User: How does this starting design, a nanobody, sit on its target, a bacterial toxin or one domain of it?

Target: MPPPKIYNWNADKNQLLLKERGISFERIVFEISLGNELDVVLHPNQEKYPGQMISMVEVDGYICAVPFVETDSEIFLKTIIPSRKATKTYRSKS

Nanobody: QVQLQESGGGLVQAGGSLRLSCAASGRTFTILKMGWFRKAPGKEREFVAAIAWSRGDTYYADSVKGRFAFSRDNAKNTVYLQMNSLKPEDTAVYYCVAEVMFIDDDERVDIYDYWGQGTQVTVSS

Folding the sequences together gives this model.
Amino acid sequence: MPPPKIYNWNADKNQLLLKERGISFERIVFEISLGNELDVVLHPNQEKYPGQMISMVEVDGYICAVPFVETDSEIFLKTIIPSRKATKTYRSKS
Amino acid sequence: QVQLQESGGGLVQAGGSLRLSCAASGRTFTILKMGWFRKAPGKEREFVAAIAWSRGDTYYADSVKGRFAFSRDNAKNTVYLQMNSLKPEDTAVYYCVAEVMFIDDDERVDIYDYWGQGTQVTVSS
């Protein structure tokens, strides 16, 4: 296992996501630690968000798109976008 | 909002080779998967080869394994299908297909499939 970088995020955003979407960055980090990061892709808008990536994380059978920025020491999580379309795309056979 | 441009089809003798290209263009998209299907007269559309873009995993139909090789140029959003040891049974229209992601203000993820117009490959005996 490679040594992990530190995960960080905006605390007010985390509270908002939990309140409005029922999911927190702590839950995302937990699911990544269990091997539920299914893909990491470039953010589509590299002009506006240069270097930003998106982690596709499975949570309770659902896929969340998680935009993030990575430095040498830190992975900074920006938001959590639960997505039915991403769930359909990454659906595994059961 | 995404266009796929295929090229490289043509007429070739059995045992010969062709290289297909497909370039994806447009604004503010990310490729998730890209690949090739083919359609021969009197047959159903058949999967040929694909790549999971970010992870790099490639997949081939059994009928083309060992003869066709998939490659890509990430900087150009382009895939290539090197087709070697071609047989008359490989004659078909080859379609490039891409599964593409868009994000709307970090609120909604949209994912669509785009198809190219197709390029004819004809293998004579």

Reply: CDR1 lies against target V41, P44 and N45, while CDR2 hydrogen-bonds to the target strand spanning L38 to V40. CDR3 covers target P44, I54, I81 and the helix bearing A86 and T89, forming salt bridges with target R21 and K85. Numbering is sequential along each chain, not by an antibody scheme. All structures and binding outcomes here are computed, not measured.

User: What does F102L+I103E do in CDR3?

Reply: The modelled interaction gets much weaker, with no reliable pose. F102 only grazes target P44, but I103 rests on target P44 and I54, a nonpolar patch that probably suits a charged glutamate poorly.

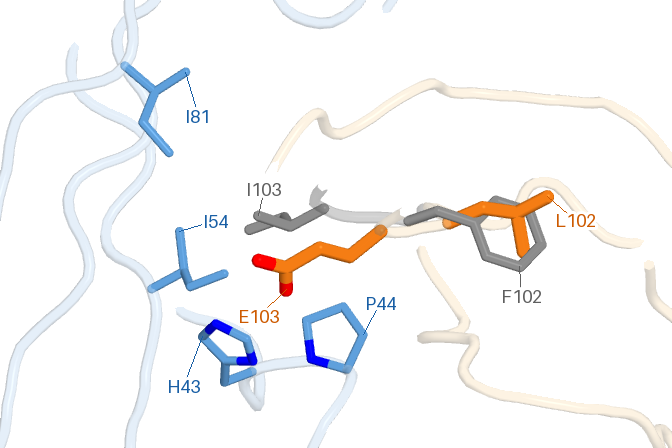
I103E and F102L overlaid on the parent's pose near target H43, P44, I54 and I81, with old side chains gray, new ones orange and target residues blue. Only one of the repeated predictions is pictured each time, with dashes for its possible hydrogen bonds; the description keeps to bonds found in a majority of the models.

User: And F29V+E107Y+Y112F?

Reply: This mutant's modelled interaction is far weaker. Y107 lies against target P67, T79 and I81 but gives up the salt bridge to target R21, possibly a poor trade. Positions 29 in CDR1 and 112 in CDR3 have little target contact before or after.

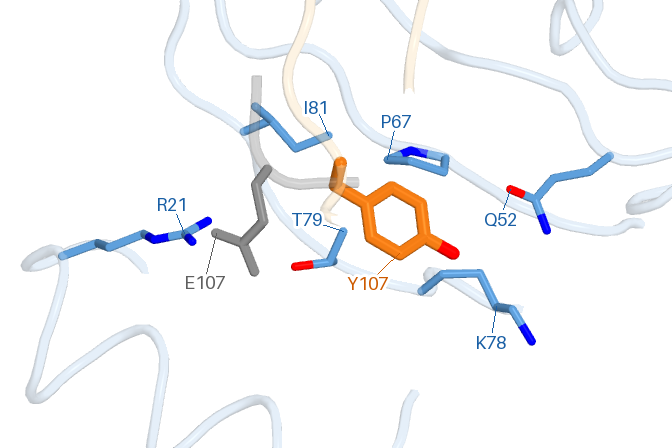
E107Y beside target R21, P67, T79 and I81.

User: What about F29I+T30I in CDR1?

Reply: The modelled interaction weakens sharply. I30 reaches target M56 but lacks the hydroxyl for T30's hydrogen bond to the target L42 backbone, and I29 loses F29's faint touch on target P44. The pose shifts, breaking E107's salt bridge and bringing binder R108 near the like-charged target R84.

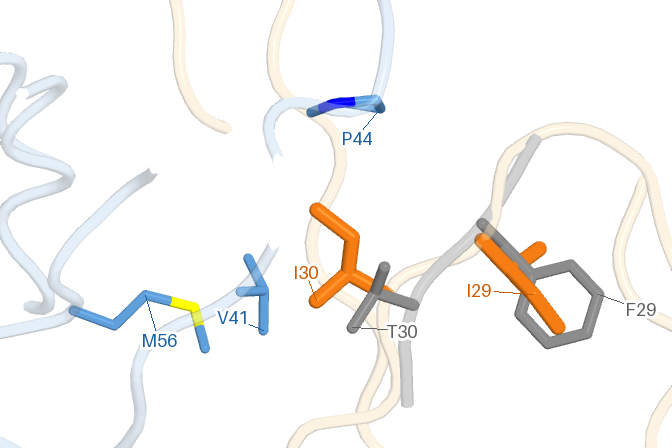
T30I and F29I near target V41, P44 and M56, with the parent overlaid on the mutant's pose.

User: How does L32I+D110Y fare?

Reply: The modelled interaction is about the same, so the parent sequence stays. In CDR1, I32 leaves target V41, and in CDR3, Y110 forfeits the salt bridge to target K85. New contacts from E107 to target T79 and I81 may compensate.

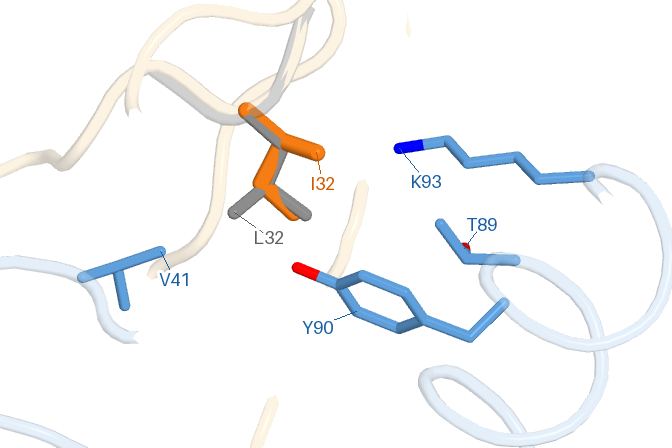
L32I among target V41, T89, Y90 and K93.

User: What happens with F29T+S54P+D106L?

Reply: A much weaker modelled interaction results, without a dependable pose. In the parent sequence, S54 of CDR2 hydrogen-bonds to target D39 and the V40 backbone, and D106 of CDR3 to target H43. Proline and leucine side chains cannot do this, though F29T may also contribute.

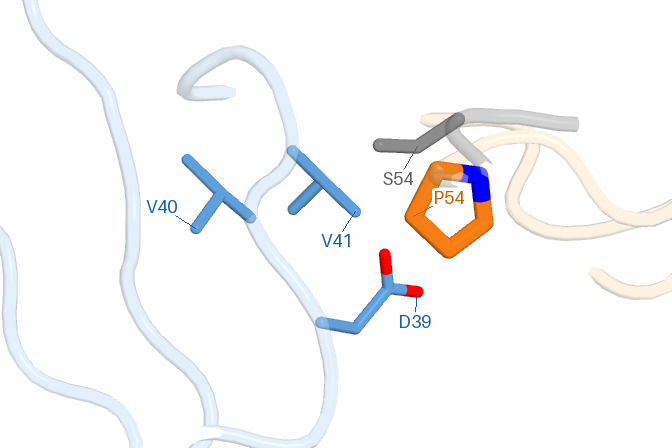
S54P overlaid on the parent's pose beside target D39, V40 and V41.

User: And E99D+F102R in CDR3?

Reply: The modelled interaction gets weaker. Position 99 still only brushes target T89, and position 102 target P44, so the contacts don't explain it.

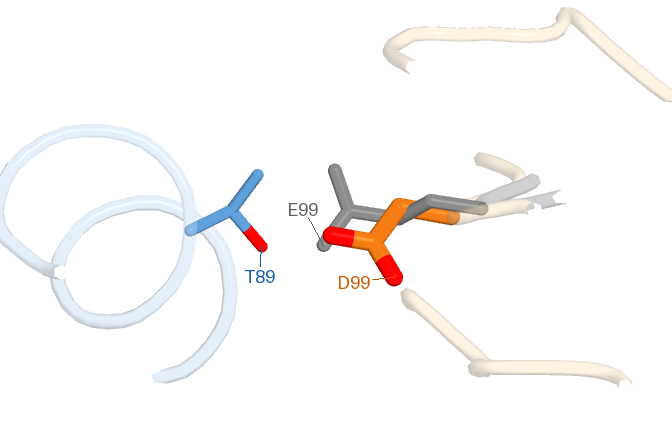
E99D next to target T89.

User: What does K33D+Y59R+V109I do?

Reply: It strengthens the modelled interaction and becomes the parent sequence. The larger I109 keeps target I81 and adds S83. In CDR1, D33 puts a negative charge in place of a positive one near target K93, which plausibly helps, while R59 makes no lasting contact. E107 gains target T79 and I81, and D106 loses target H43. No single mutation can be credited.

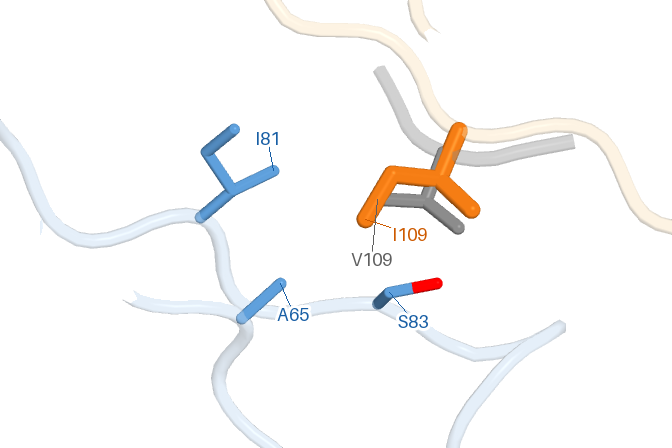
V109I near target A65, I81 and S83.

User: How about S54T+F102L+I111P?

Reply: The modelled interaction drops steeply, and no trustworthy pose emerges. I111 in CDR3 had rested on target A86 and T89, and proline may distort that loop. Threonine keeps S54's hydroxyl, but its extra methyl could crowd target D39 and V41.

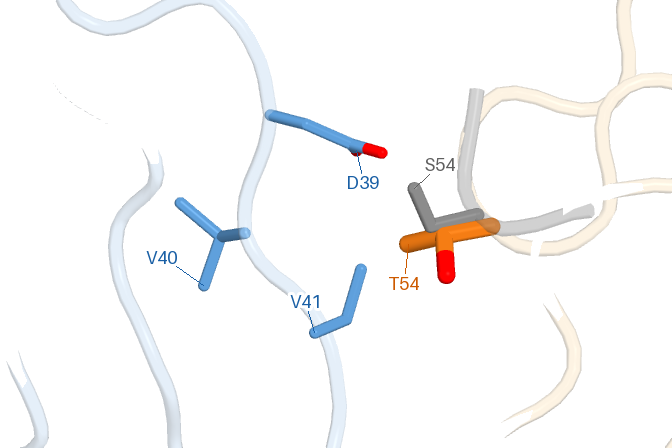
S54T overlaid on the parent's pose beside target D39, V40 and V41.

User: And T28G+E107D+Y112P?

Reply: This mutant has a far weaker modelled interaction and no settled pose. E107 pairs with target K13 and R21 in the parent sequence, and the shorter aspartate may not reach them. Glycine also removes the side chain touching target N45, and proline constrains CDR3.

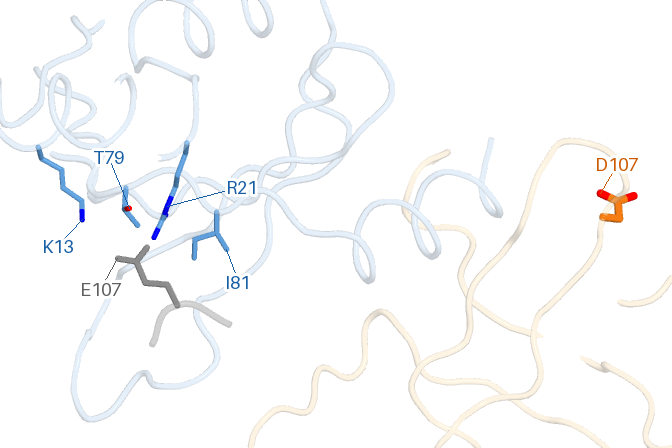
E107D overlaid on the parent's pose near target K13, R21, T79 and I81.

User: What comes of F29V+M101Y+E107I?

Reply: The modelled interaction gets much weaker, leaving the pose uncertain. Isoleucine cannot form E107's salt bridges, and a rigid tyrosine may not fit where CDR3's flexible M101 meets target P44 and M56.

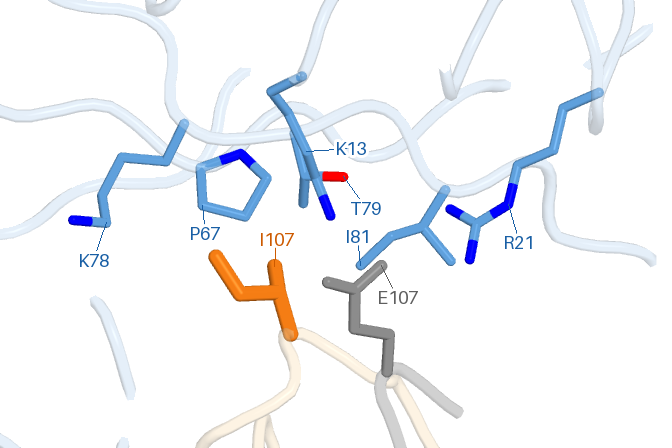
E107I among target K13, R21, T79 and I81.

User: And T28I+E107T?

Reply: The modelled interaction weakens. I28 adds target P44 to its N45 contact, but T107 merely grazes target I81, losing the salt bridges and the hydrogen bond to target T79. Extra nonpolar contact apparently doesn't replace what glutamate provides.

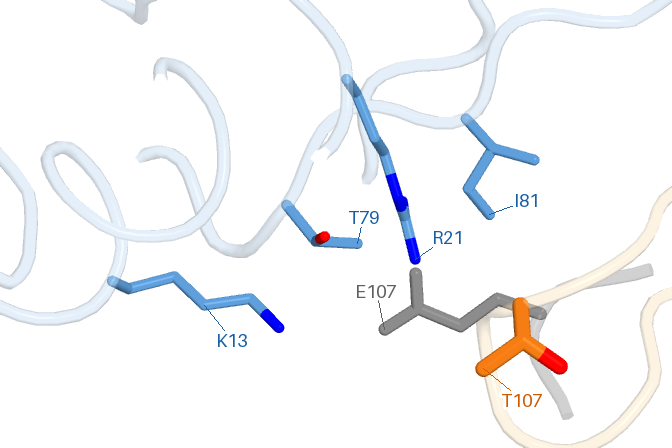
E107T near target K13, R21, T79 and I81.

User: What about F29Y+I111M?

Reply: It leaves the modelled interaction far weaker. Y29 gains a backbone hydrogen bond with target P44, and M111 keeps target A86 and T89, so the contacts offer no explanation. F29 might help shape CDR1 itself.

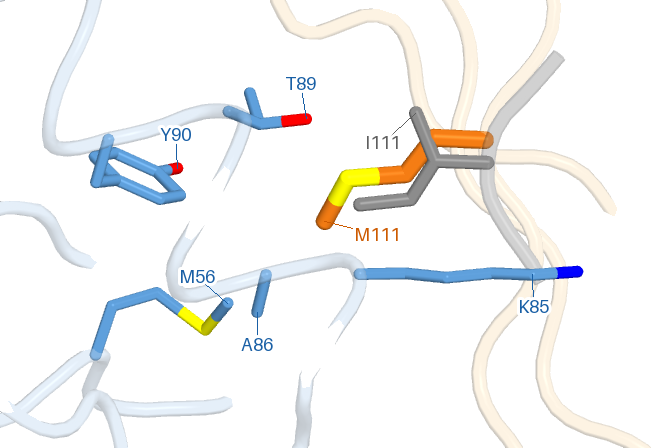
I111M beside target K85, A86 and T89.

User: How does S54N+I109V+I111L do?

Reply: The modelled interaction is greatly weakened, with no credible pose. Asparagine is bulkier than S54 beside target D39 and V41, valine shortens the side chain on target I81 and S83, and leucine changes the branching against the target helix. Any could contribute.

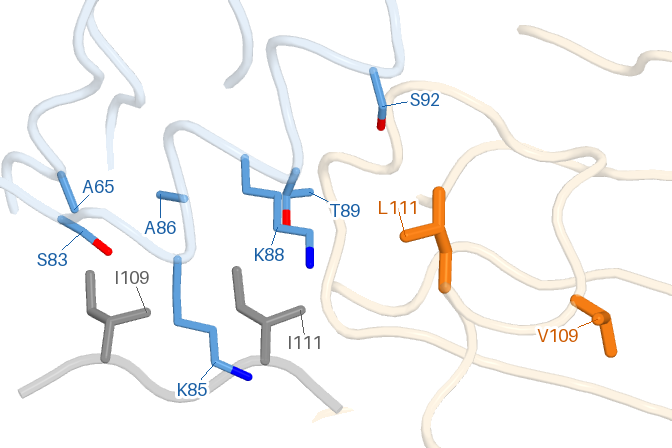
I111L and I109V overlaid on the parent's pose near target A65, S83, A86 and T89.

User: And T28L+D33Y in CDR1?

Reply: The modelled interaction gets stronger, and both mutations carry forward. L28 keeps target N45 and reaches E47. Where D33 hardly met target K93, Y33 lies against target T89, Y90 and K93, its broad ring probably suiting that helix face. E99 gains a hydrogen bond to target T89, although I111 leaves that residue and S54 loses its bond to target D39.

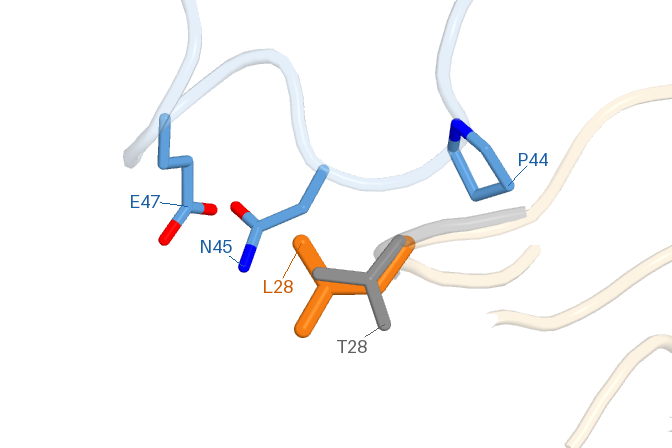
T28L near target P44, N45 and E47.

User: What does F29L+S54G do?

Reply: Here the modelled interaction becomes much weaker. L29 skims target P44 as F29 did. Glycine gives up S54's hydrogen bond to the target V40 backbone and most of its contact with V41, suggesting that this site favors a small hydroxyl side chain.

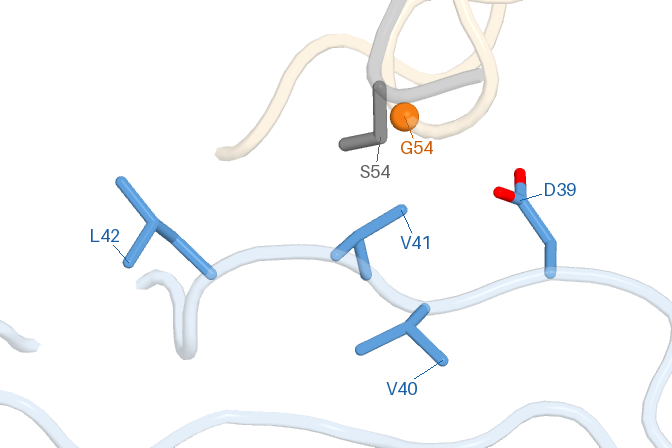
S54G beside target D39, V40, V41 and L42.

User: And E99S+M101L+I109H in CDR3?

Reply: The modelled interaction falls a long way, and no convincing pose remains. Serine cannot keep the salt bridge E99 now makes with target K93. Leucine may fit target P44 and M56 less well than methionine, and histidine brings polarity to the nonpolar target I81.

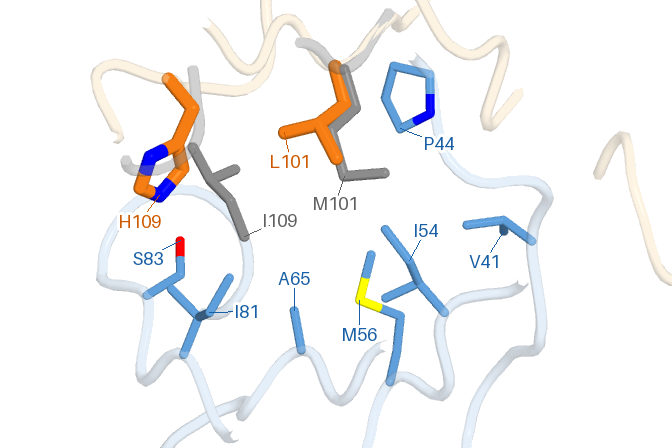
M101L and I109H overlaid on the parent's pose near target P44, M56 and I81.

User: What about R27K+I103L+I109L?

Reply: This mutant gives a stronger modelled interaction and becomes the parent sequence. L103 keeps target P44 and trades I54 for H43 and I81, perhaps a better fit. L109 only lightly touches target A65, I81 and S83, and CDR1's K27 loses R27's salt bridge to target E47, so the contacts explain the gain only partly.

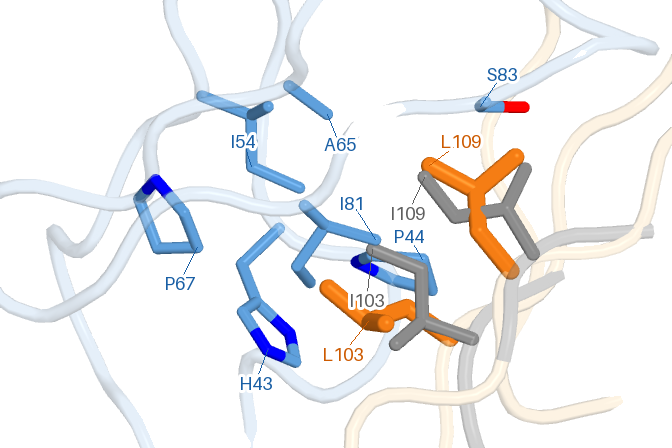
I103L and I109L among target H43, P44, I54, A65, I81 and S83.

User: Which design is best overall?

Reply: The one carrying R27K+T28L+K33Y+Y59R+I103L+V109L. Its modelled interaction is far stronger than the starting design's, and its interface is confidently predicted.

Final sequence: QVQLQESGGGLVQAGGSLRLSCAASGKLFTILYMGWFRKAPGKEREFVAAIAWSRGDTRYADSVKGRFAFSRDNAKNTVYLQMNSLKPEDTAVYYCVAEVMFLDDDERLDIYDYWGQGTQVTVSS

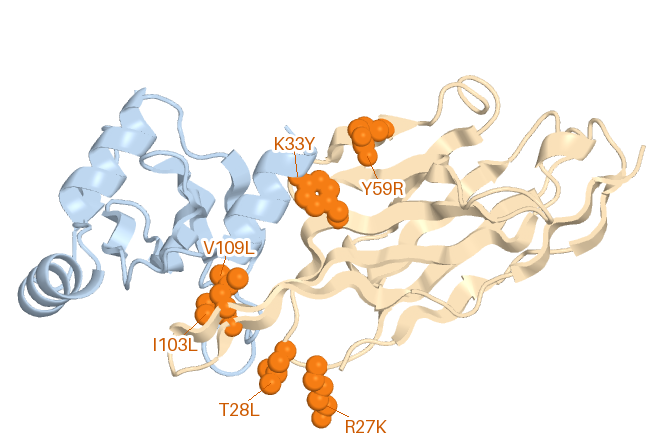
The final complex, with the target pale blue, the binder pale orange and side chains that differ from the start as orange spheres.

User: What does this target want from a binder?

Reply: The predictions favor acidic CDR3 side chains facing the target's positive charges: E107 at K13 and R21, E99 at K93, and D105 at K48. Binder D110 pairs with target K85 but appears more dispensable.

They also favor nonpolar M101 and L103 around target P44, L28 on target N45, an aliphatic residue at binder position 109 near target I81, and Y33 and I111 against the target helix. The binder's small hydroxyl residues, T30 and S54, bond to the target backbone at L42 and V40.

The predictions argue against charge at binder position 103, prolines in the contacting loops, and replacing E107, S54 or I111. Binder F29 and F102 also seem worth keeping despite their scant contact. Because the mutations always come in groups, each of these preferences is an inference.